A phenylalanine, set between an asparagine and a leucine on a β-strand, is the most distinctive residue in the region of the target examined here. That target was the small ribosomal subunit protein uS8 from Borreliella burgdorferi, and its partner was a helical minibinder of 93 residues.

Target sequence: MAITYSIGDMLTKLRNASRVGHGSVDLKMSNMNKSILNILKEEGYIKDFNFLEKKGIAFIRVLLKYDNKRNPVINKIDAISTPGRKIYSSYRNMPRIKNGYGILIISSSQGVITGKEAKDKKIGGELICSVW

Starting binder: GYEEEAFKEIEEIMKAKKKGKKKIPKSYIKRLLRFALKEIEKLSEMLEEIEREEEEADEDEDEEEYEKRRKRKKELNERRSELQSMYMFLLNV

Backbone model:
């Protein structure tokens, strides 16, 4: 519950803050959240993220990204697996997100990776979320 | 500097954990966590300064200065990422 709840909370906060046009959003510190954010930064969906501490409690601050017309770079971000329903796929059956325009993030034996990376490495995993 | 000694201490802990070795005192781990976070903050401030320099860079800036700044930014980002990974490791020790 805590790990899966943390992911769902993060995706909701990212979605809501982007739609409102906030410069940043603060998220709970977790390994899974950090791993997903690293992919979002590498893929260009967020500007940056930083580890911060308040009263001895660490959290992650994400710097959100907007295009020249002030539209959020994150158009859609949705959980695929939930605590009550885990969804898995082999590397052969990895879904394409928005015909390759978006990304799929999965949890694999080699860590949290994109669907493209999973296909290249020929490994399957749990489908975590999609972003476009 | 003593920061390099702390990095070596974190690396020693990572090695000891891989060997399935003994519990490390919580107070020691807390000190290393505090140190890592302060270093991450310093690197973040340095990166913010470089970003301001990029935004203010004149069109007349020569290519050598541009590449020097770009390389330093990359090095700082890589170091911050490494420290963040160490921080996450220490949280789970």
């Amino acid at each position: 519950m805590a790990i899966t709840y943390s992911i769902g909370d993060m995706l909701t906060k990212l979605r809501n803050a982007s739609r409102v046009g906030h410069g940043s959003v603060d998220l709970k510190m977790s390994n899974m959240n950090k791993s997903i954010l690293n992919i979002l930064k590498e893929e260009g969906y967020i500007k940056d993220f930083n580890f911060l501490e308040k009263k001895g409690i660490a959290f992650i601050r994400v710097l959100l990204k907007y295009d020249n017309k002030r539209n959020p770079v994150i158009n859609k971000i949705d959980a695929i697996s939930t605590p009550g329903r885990k969804i898995y796929s082999s590397y052969r059956n990895m879904p394409r997100i928005k015909n390759g325009y978006g990304i799929l993030i999965i949890s694999s034996s080699q860590g949290v990776i994109t669907g493209k990376e999973a296909k290249d490495k020929k490994i399957g995993g749990e489908l975590i979320c999609s972003v476009w | 500097g003593y920061e390099e000694e702390a990095f070596k201490e974190i690396e020693e802990i990572m090695k000891a954990k891989k060997k399935g070795k003994k519990k490390i005192p919580k107070s020691y781990i807390k000190r290393l966590l505090r140190f890592a976070l302060k270093e991450i903050e310093k690197l973040s401030e340095m990166l913010e300064e470089i970003e301001r320099e990029e935004e203010e860079a004149d069109e007349d800036e020569d290519e050598e200065e541009y590449e020097k700044r770009r390389k330093r930014k990359k090095e700082l980002n890589e170091r911050r990422s490494e420290l963040q990974s160490m921080y996450m490791f220490l949280l789970n020790v």

All structures were computed, and every verdict on binding came from a prediction of the interface rather than a measurement. Each step made one or more swaps in the incumbent, the best design up to that point, and was compared with it. Swaps always refer to binder residues.

## Step 1: E51→Q + Q84→W

E51→Q removed a charge from helix 2, and Q84→W put a large aromatic group on helix 3. The starting design had no reliable placement on the target, so neither old residue had known partners. The variant ranked lower. It was equally hard to place, leaving no contacts to explain the decline.

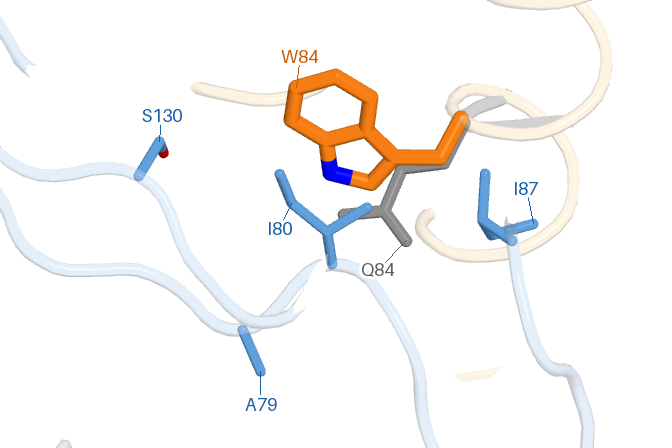
Q84→W with the old binder laid onto the new pose, showing the old side chain in gray, the new one in orange, and target A79, I80, I87 and S130 in blue. Throughout, dashed lines are the polar contacts of just the one model drawn; the description keeps to bonds found in a majority of the models.

## Step 2: S44→P

S44→P replaced a helix 2 serine with no established contacts. The predicted effect was negative, and the binding mode stayed uncertain. Proline cannot donate a backbone hydrogen bond and may have disturbed the helix.

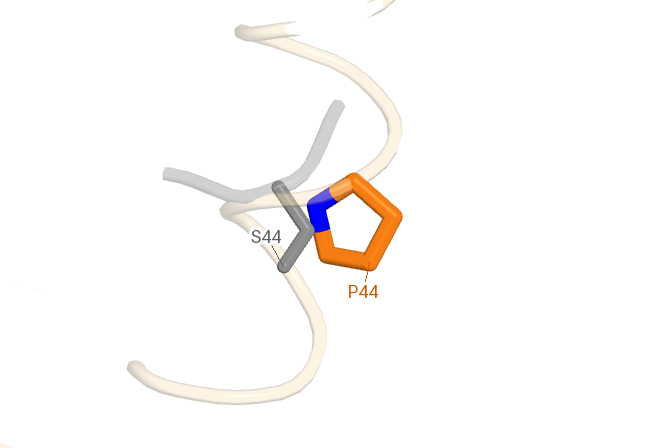
S44→P with the old binder laid onto the new pose and no target residue near enough to draw.

## Step 3: S85→P

S85→P introduced proline into helix 3, again at a serine without known partners. This design came out behind in the prediction and found no definite site. Helix distortion was a plausible cause.

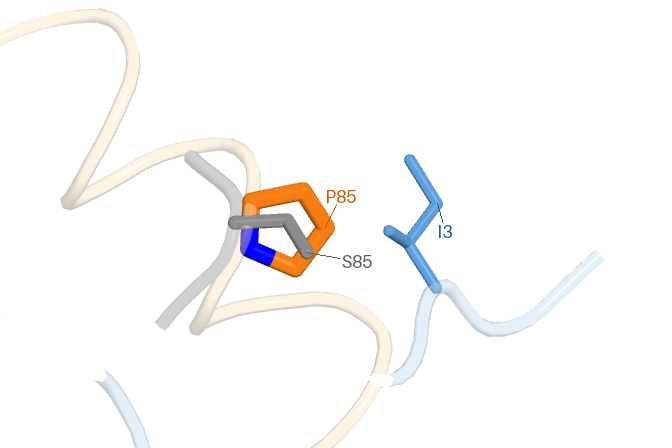
S85→P beside target I3, with the old binder laid onto the new pose.

## Step 4: R80→H + L91→Q

R80→H shortened a basic side chain on helix 3, while L91→Q made a hydrophobic position polar. Neither original residue had assignable contacts. Together the swaps ranked lower, and without a dependable complex their effects could not be explained.

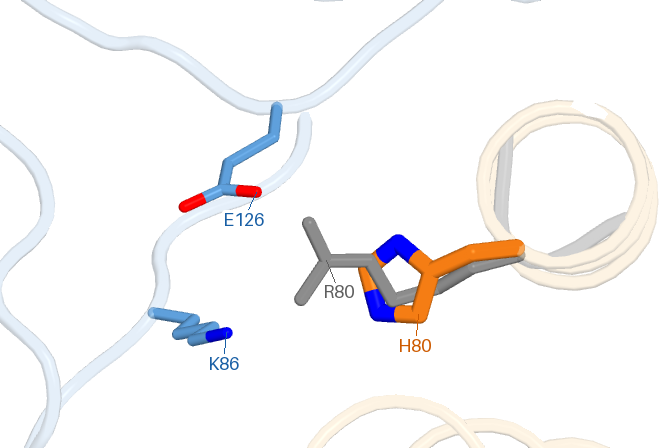
R80→H near target K86 and E126, with the old binder laid onto the new pose.

## Step 5: S44→M + M88→K

S44→M added nonpolar bulk to helix 2, and M88→K added a charge to helix 3, both at positions with unknown partners. The pair had a negative predicted effect. Docking remained unresolved, so the cause did too.

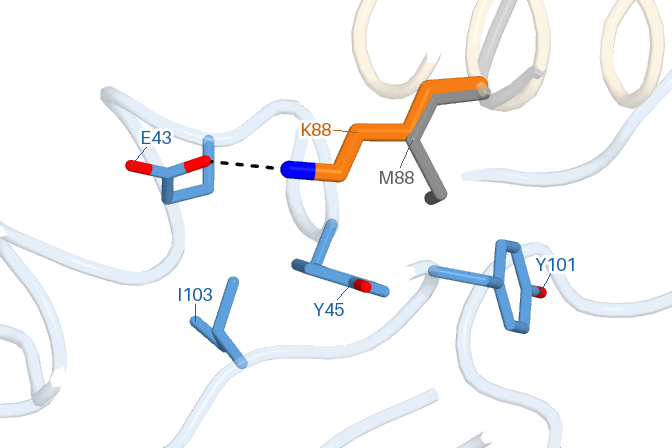
M88→K near target E43, Y45, Y101 and I103, with the old binder laid onto the new pose.

## Step 6: R80→E + N92→H

R80→E reversed a charge, and N92→H placed an imidazole near the binder's C-terminus. Neither old side chain could be located against the target. The prediction put the variant behind the incumbent and offered no trustworthy interface to interpret.

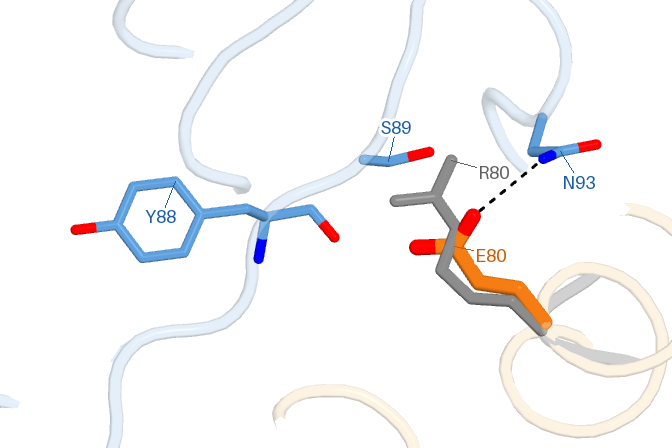
R80→E near target Y88, S89 and N93, with the old binder laid onto the new pose.

## Step 7: Y87→L

Y87→L exchanged an aromatic residue on helix 3, so far without defined contacts, for an aliphatic one. The design ranked lower and also lacked a settled position. The ring may have offered something leucine could not, but no contacts showed what.

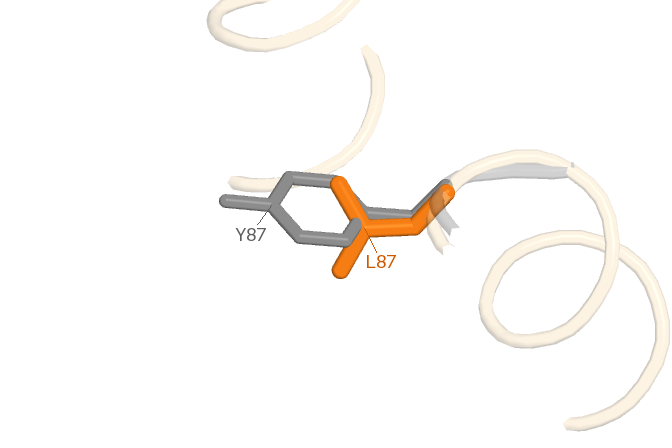
Y87→L with the old binder laid onto the new pose and no target residue within drawing range.

## Step 8: M88→L + L91→Y

M88→L and L91→Y altered positions about one turn apart on helix 3, neither with known partners. The variant came out ahead in the prediction and became the incumbent.

A well-defined complex now appeared. Binder L88 nestled against target M29, S30, N31, K34 and F51, and binder Y91 lay against M29. Leucine is less flexible than methionine and may have fitted this partly nonpolar patch more firmly, while the tyrosine ring offered a broad surface to the target's methionine. The gain could not be assigned to either swap alone.

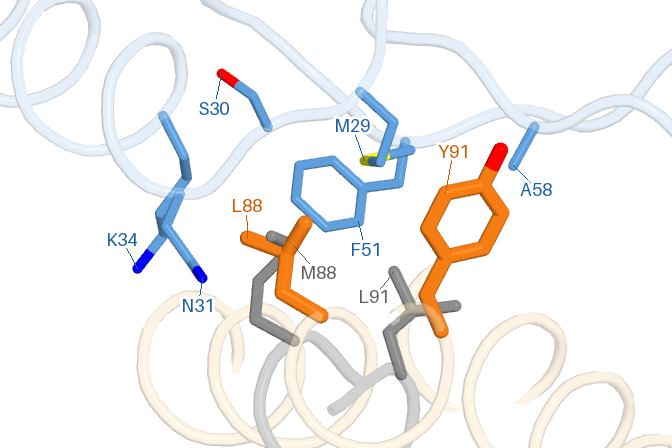
M88→L + L91→Y with target M29, S30, N31, K34, F51 and A58.

## Step 9: Y87→N

Y87→N put a small amide in place of a ring that rested on target F51 and A58. The predicted effect was strongly negative, and the complex lost its defined arrangement. Asparagine probably could not cover those nonpolar residues. With the earlier leucine result, this suggested a preference for an aromatic side chain.

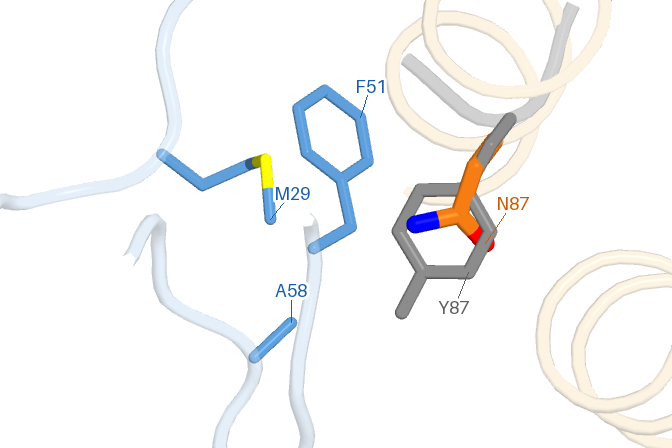
Y87→N with target M29, F51 and A58, the variant laid onto the earlier design's pose.

## Step 10: R80→Y

R80→Y removed an arginine that formed a salt bridge with target D48 but also lay near the like charge of target K41. The variant ranked far lower and could no longer be placed reliably. Attraction to D48 apparently outweighed repulsion from K41, and a neutral tyrosine could not replace it.

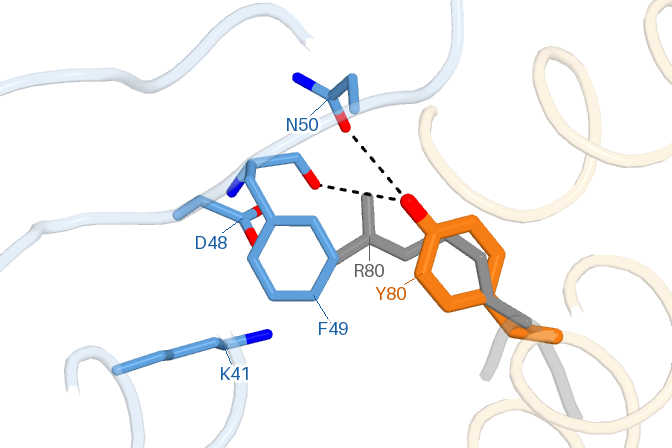
R80→Y with target K41, D48, F49 and N50.

## Step 11: S85→N

S85→N lengthened a polar residue that was hydrogen-bonded to target K34. It ranked higher and was carried forward. Binder N85 bonded to the same lysine, so the contacts alone did not explain the gain, although the amide may have reached it with better geometry.

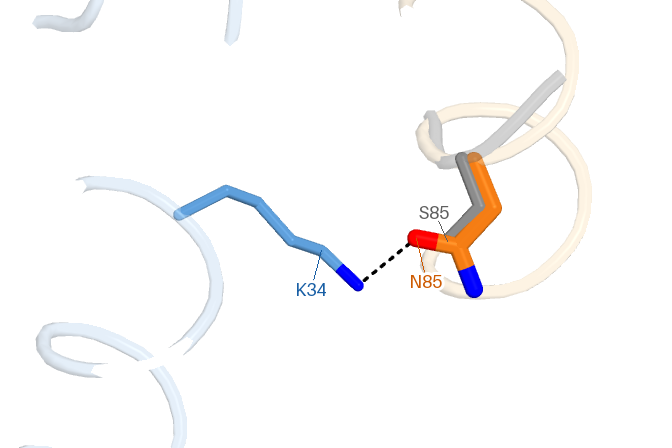
S85→N with target K34.

## Step 12: I40→A + Y87→L + L88→V

I40→A, Y87→L and L88→V each reduced a side chain that touched target F51. Binder Y87 also covered target M29 and A58, and binder L88 met M29, S30, N31 and K34. The combination came out far behind in the prediction, with no secure binding mode. Thinning the hydrophobic cover around F51 was the likely cause, though the individual shares were unknown.

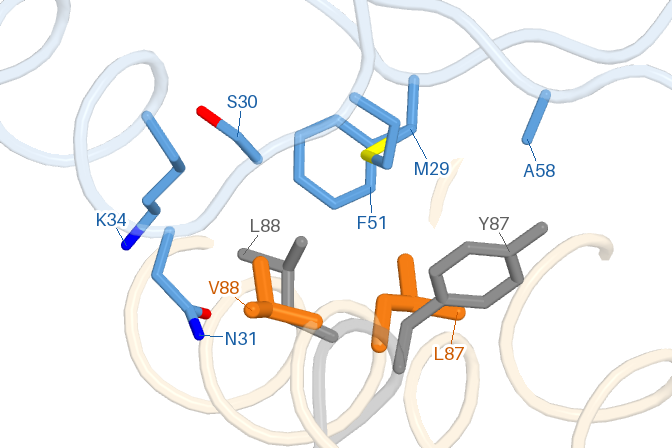
L88→V + Y87→L with target M29, S30, N31, K34, F51 and A58, the variant laid onto the earlier design's pose.

## Step 13: L37→S + R80→F + S81→W

L37→S replaced a leucine lying against target F51 and E53. R80→F removed the arginine paired with target D48 and close to K41, and S81→W replaced a hydrogen-bond partner of target K34. The predicted effect was large and negative, and the interface became indeterminate. Losing the arginine might have sufficed, as in step 10, but weaker packing or a crowded tryptophan could have contributed.

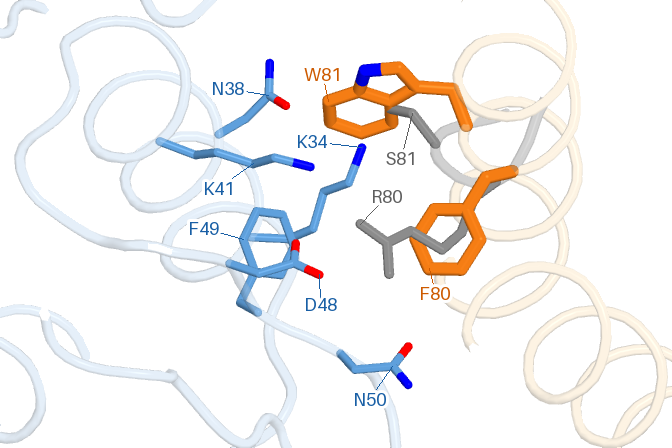
S81→W + R80→F with target K34, N38, K41, D48, F49 and N50, the variant laid onto the earlier design's pose.

## Step 14: S44→A

S44→A deleted a hydroxyl that was hydrogen-bonded to target N50. The prediction placed this design ahead, making it the incumbent.

Binder A44 only grazed N50, but binder Q84 now hydrogen-bonded to that asparagine, and binder R80 to the backbone of target F49. The small, helix-favoring alanine may have let helix 3 settle against the strand, an advantage that neither proline nor the bulkier methionine would necessarily share.

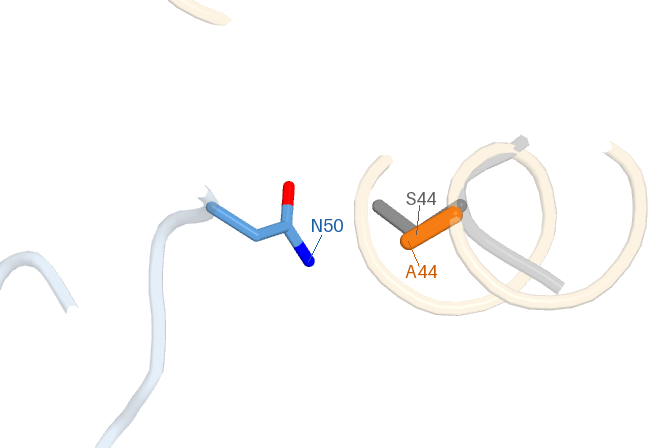
S44→A with target N50.

## Step 15: E41→P + N77→E + N85→V

E41→P changed a helix 2 glutamate that lightly brushed target N50, F51, L52 and E53. N77→E and N85→V replaced asparagines hydrogen-bonded to target K41 and K34, respectively. The variant ranked much lower and had no dependable placement. Proline may have bent the helix, and valine cannot hydrogen-bond through its side chain. Glutamate could in principle pair with K41, but its own effect was hidden.

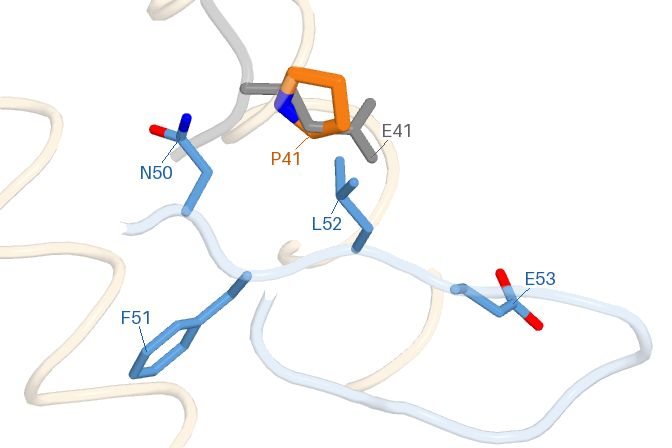
E41→P with target N50, F51, L52 and E53.

## Step 16: Q84→M

Q84→M replaced a glutamine that leaned on target K34 and F51 and hydrogen-bonded to N50. Its predicted effect was negative, so it was not retained.

The methionine touched target K34, F49, N50 and F51, and binder N92 gained a hydrogen bond to target N31. In this background, those additions apparently did not make up for the lost bond to N50.

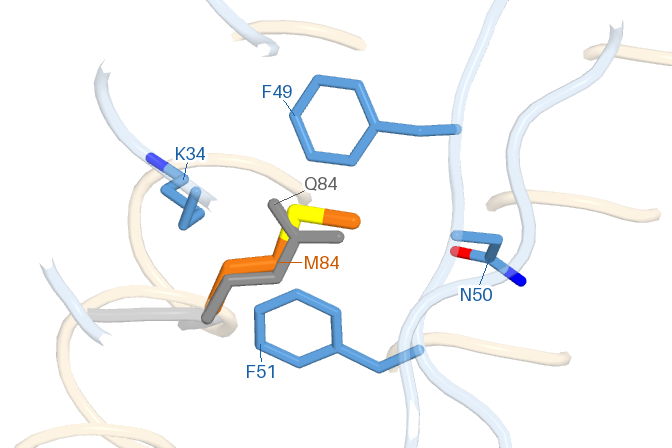
Q84→M with target K34, F49, N50 and F51.

## Step 17: E41→N + S81→D + Q84→M

Here Q84→M was combined with E41→N and S81→D. Binder E41 had only skimmed target N50 through E53, S81 had hydrogen-bonded to K34 through both side chain and backbone, and Q84 had touched K34 and F51 while bonding to N50. The design ranked higher, and all three swaps were carried forward.

Binder N41 hydrogen-bonded to target N50, while binder D81 formed a salt bridge with K34 and a hydrogen bond to N38. Binder M84 packed as in step 16. Because methionine alone had ranked lower, the gain probably depended on one or both of its companions. N41 may have supplied N50 with the polar partner that methionine removed, and aspartate complemented the lysine's charge.

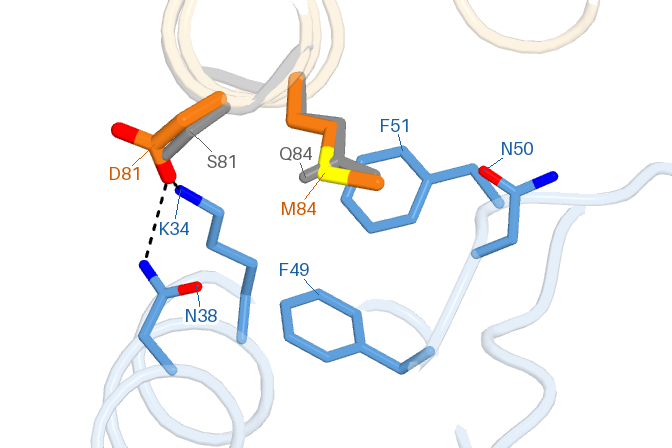
Q84→M + S81→D with target K34, N38, F49, N50 and F51.

## Step 18: F7→L + E53→Q + Y87→F

F7→L on helix 1 and E53→Q on helix 2 changed binder residues with no persistent target contact. Y87→F removed the hydroxyl from the ring lying on target M29, F51 and A58. The variant came out about level in the prediction, and the incumbent was kept.

Binder L7 and Q53 likewise made no lasting contact, and F87 retained the tyrosine's partners. This suggested that the ring mattered more than its hydroxyl.

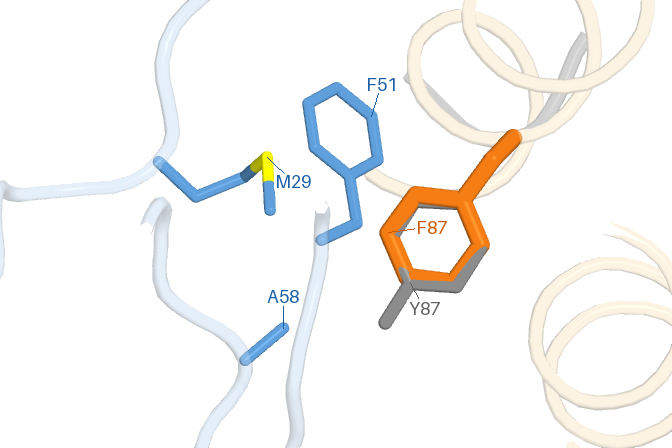
Y87→F with target M29, F51 and A58.

## The resulting design

The best design overall came from step 17 and carried E41→N + S44→A + S81→D + Q84→M + S85→N + M88→L + L91→Y. It ranked far higher than the start and had a confidently predicted interface.

Final binder: GYEEEAFKEIEEIMKAKKKGKKKIPKSYIKRLLRFALKEINKLAEMLEEIEREEEEADEDEDEEEYEKRRKRKKELNERRDELMNMYLFLYNV

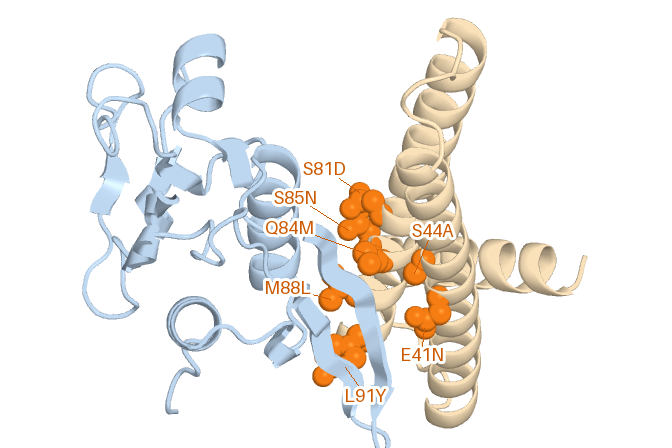
The whole final complex, with the target in pale blue, the binder in pale orange and side chains that differ from the start as orange spheres.

## What the target asks of a binder

The predictions favored a hydrophobic cluster around target F51, built from binder L37 and I40 on helix 2 and M84, Y87 and L88 on helix 3, with Y91 extending it over target M29. Position 87 was best served by an aromatic ring. Leucine at 88 and tyrosine at 91 were favored as a pair, and methionine at 84 only alongside N41 and D81.

Around that cluster, the favored design matched the target's polar groups. Binder R80 paired with target D48 and hydrogen-bonded to N50 and the F49 backbone. Binder D81 and N85 engaged target K34, binder N77 met target K41, and binder N41 met target N50. At binder position 44, a small alanine was preferred to serine.

The predictions argued against replacing R80, shrinking the side chains around target F51 together, removing a hydrogen bond to target N50 without another to take its place, and putting proline into either interface helix.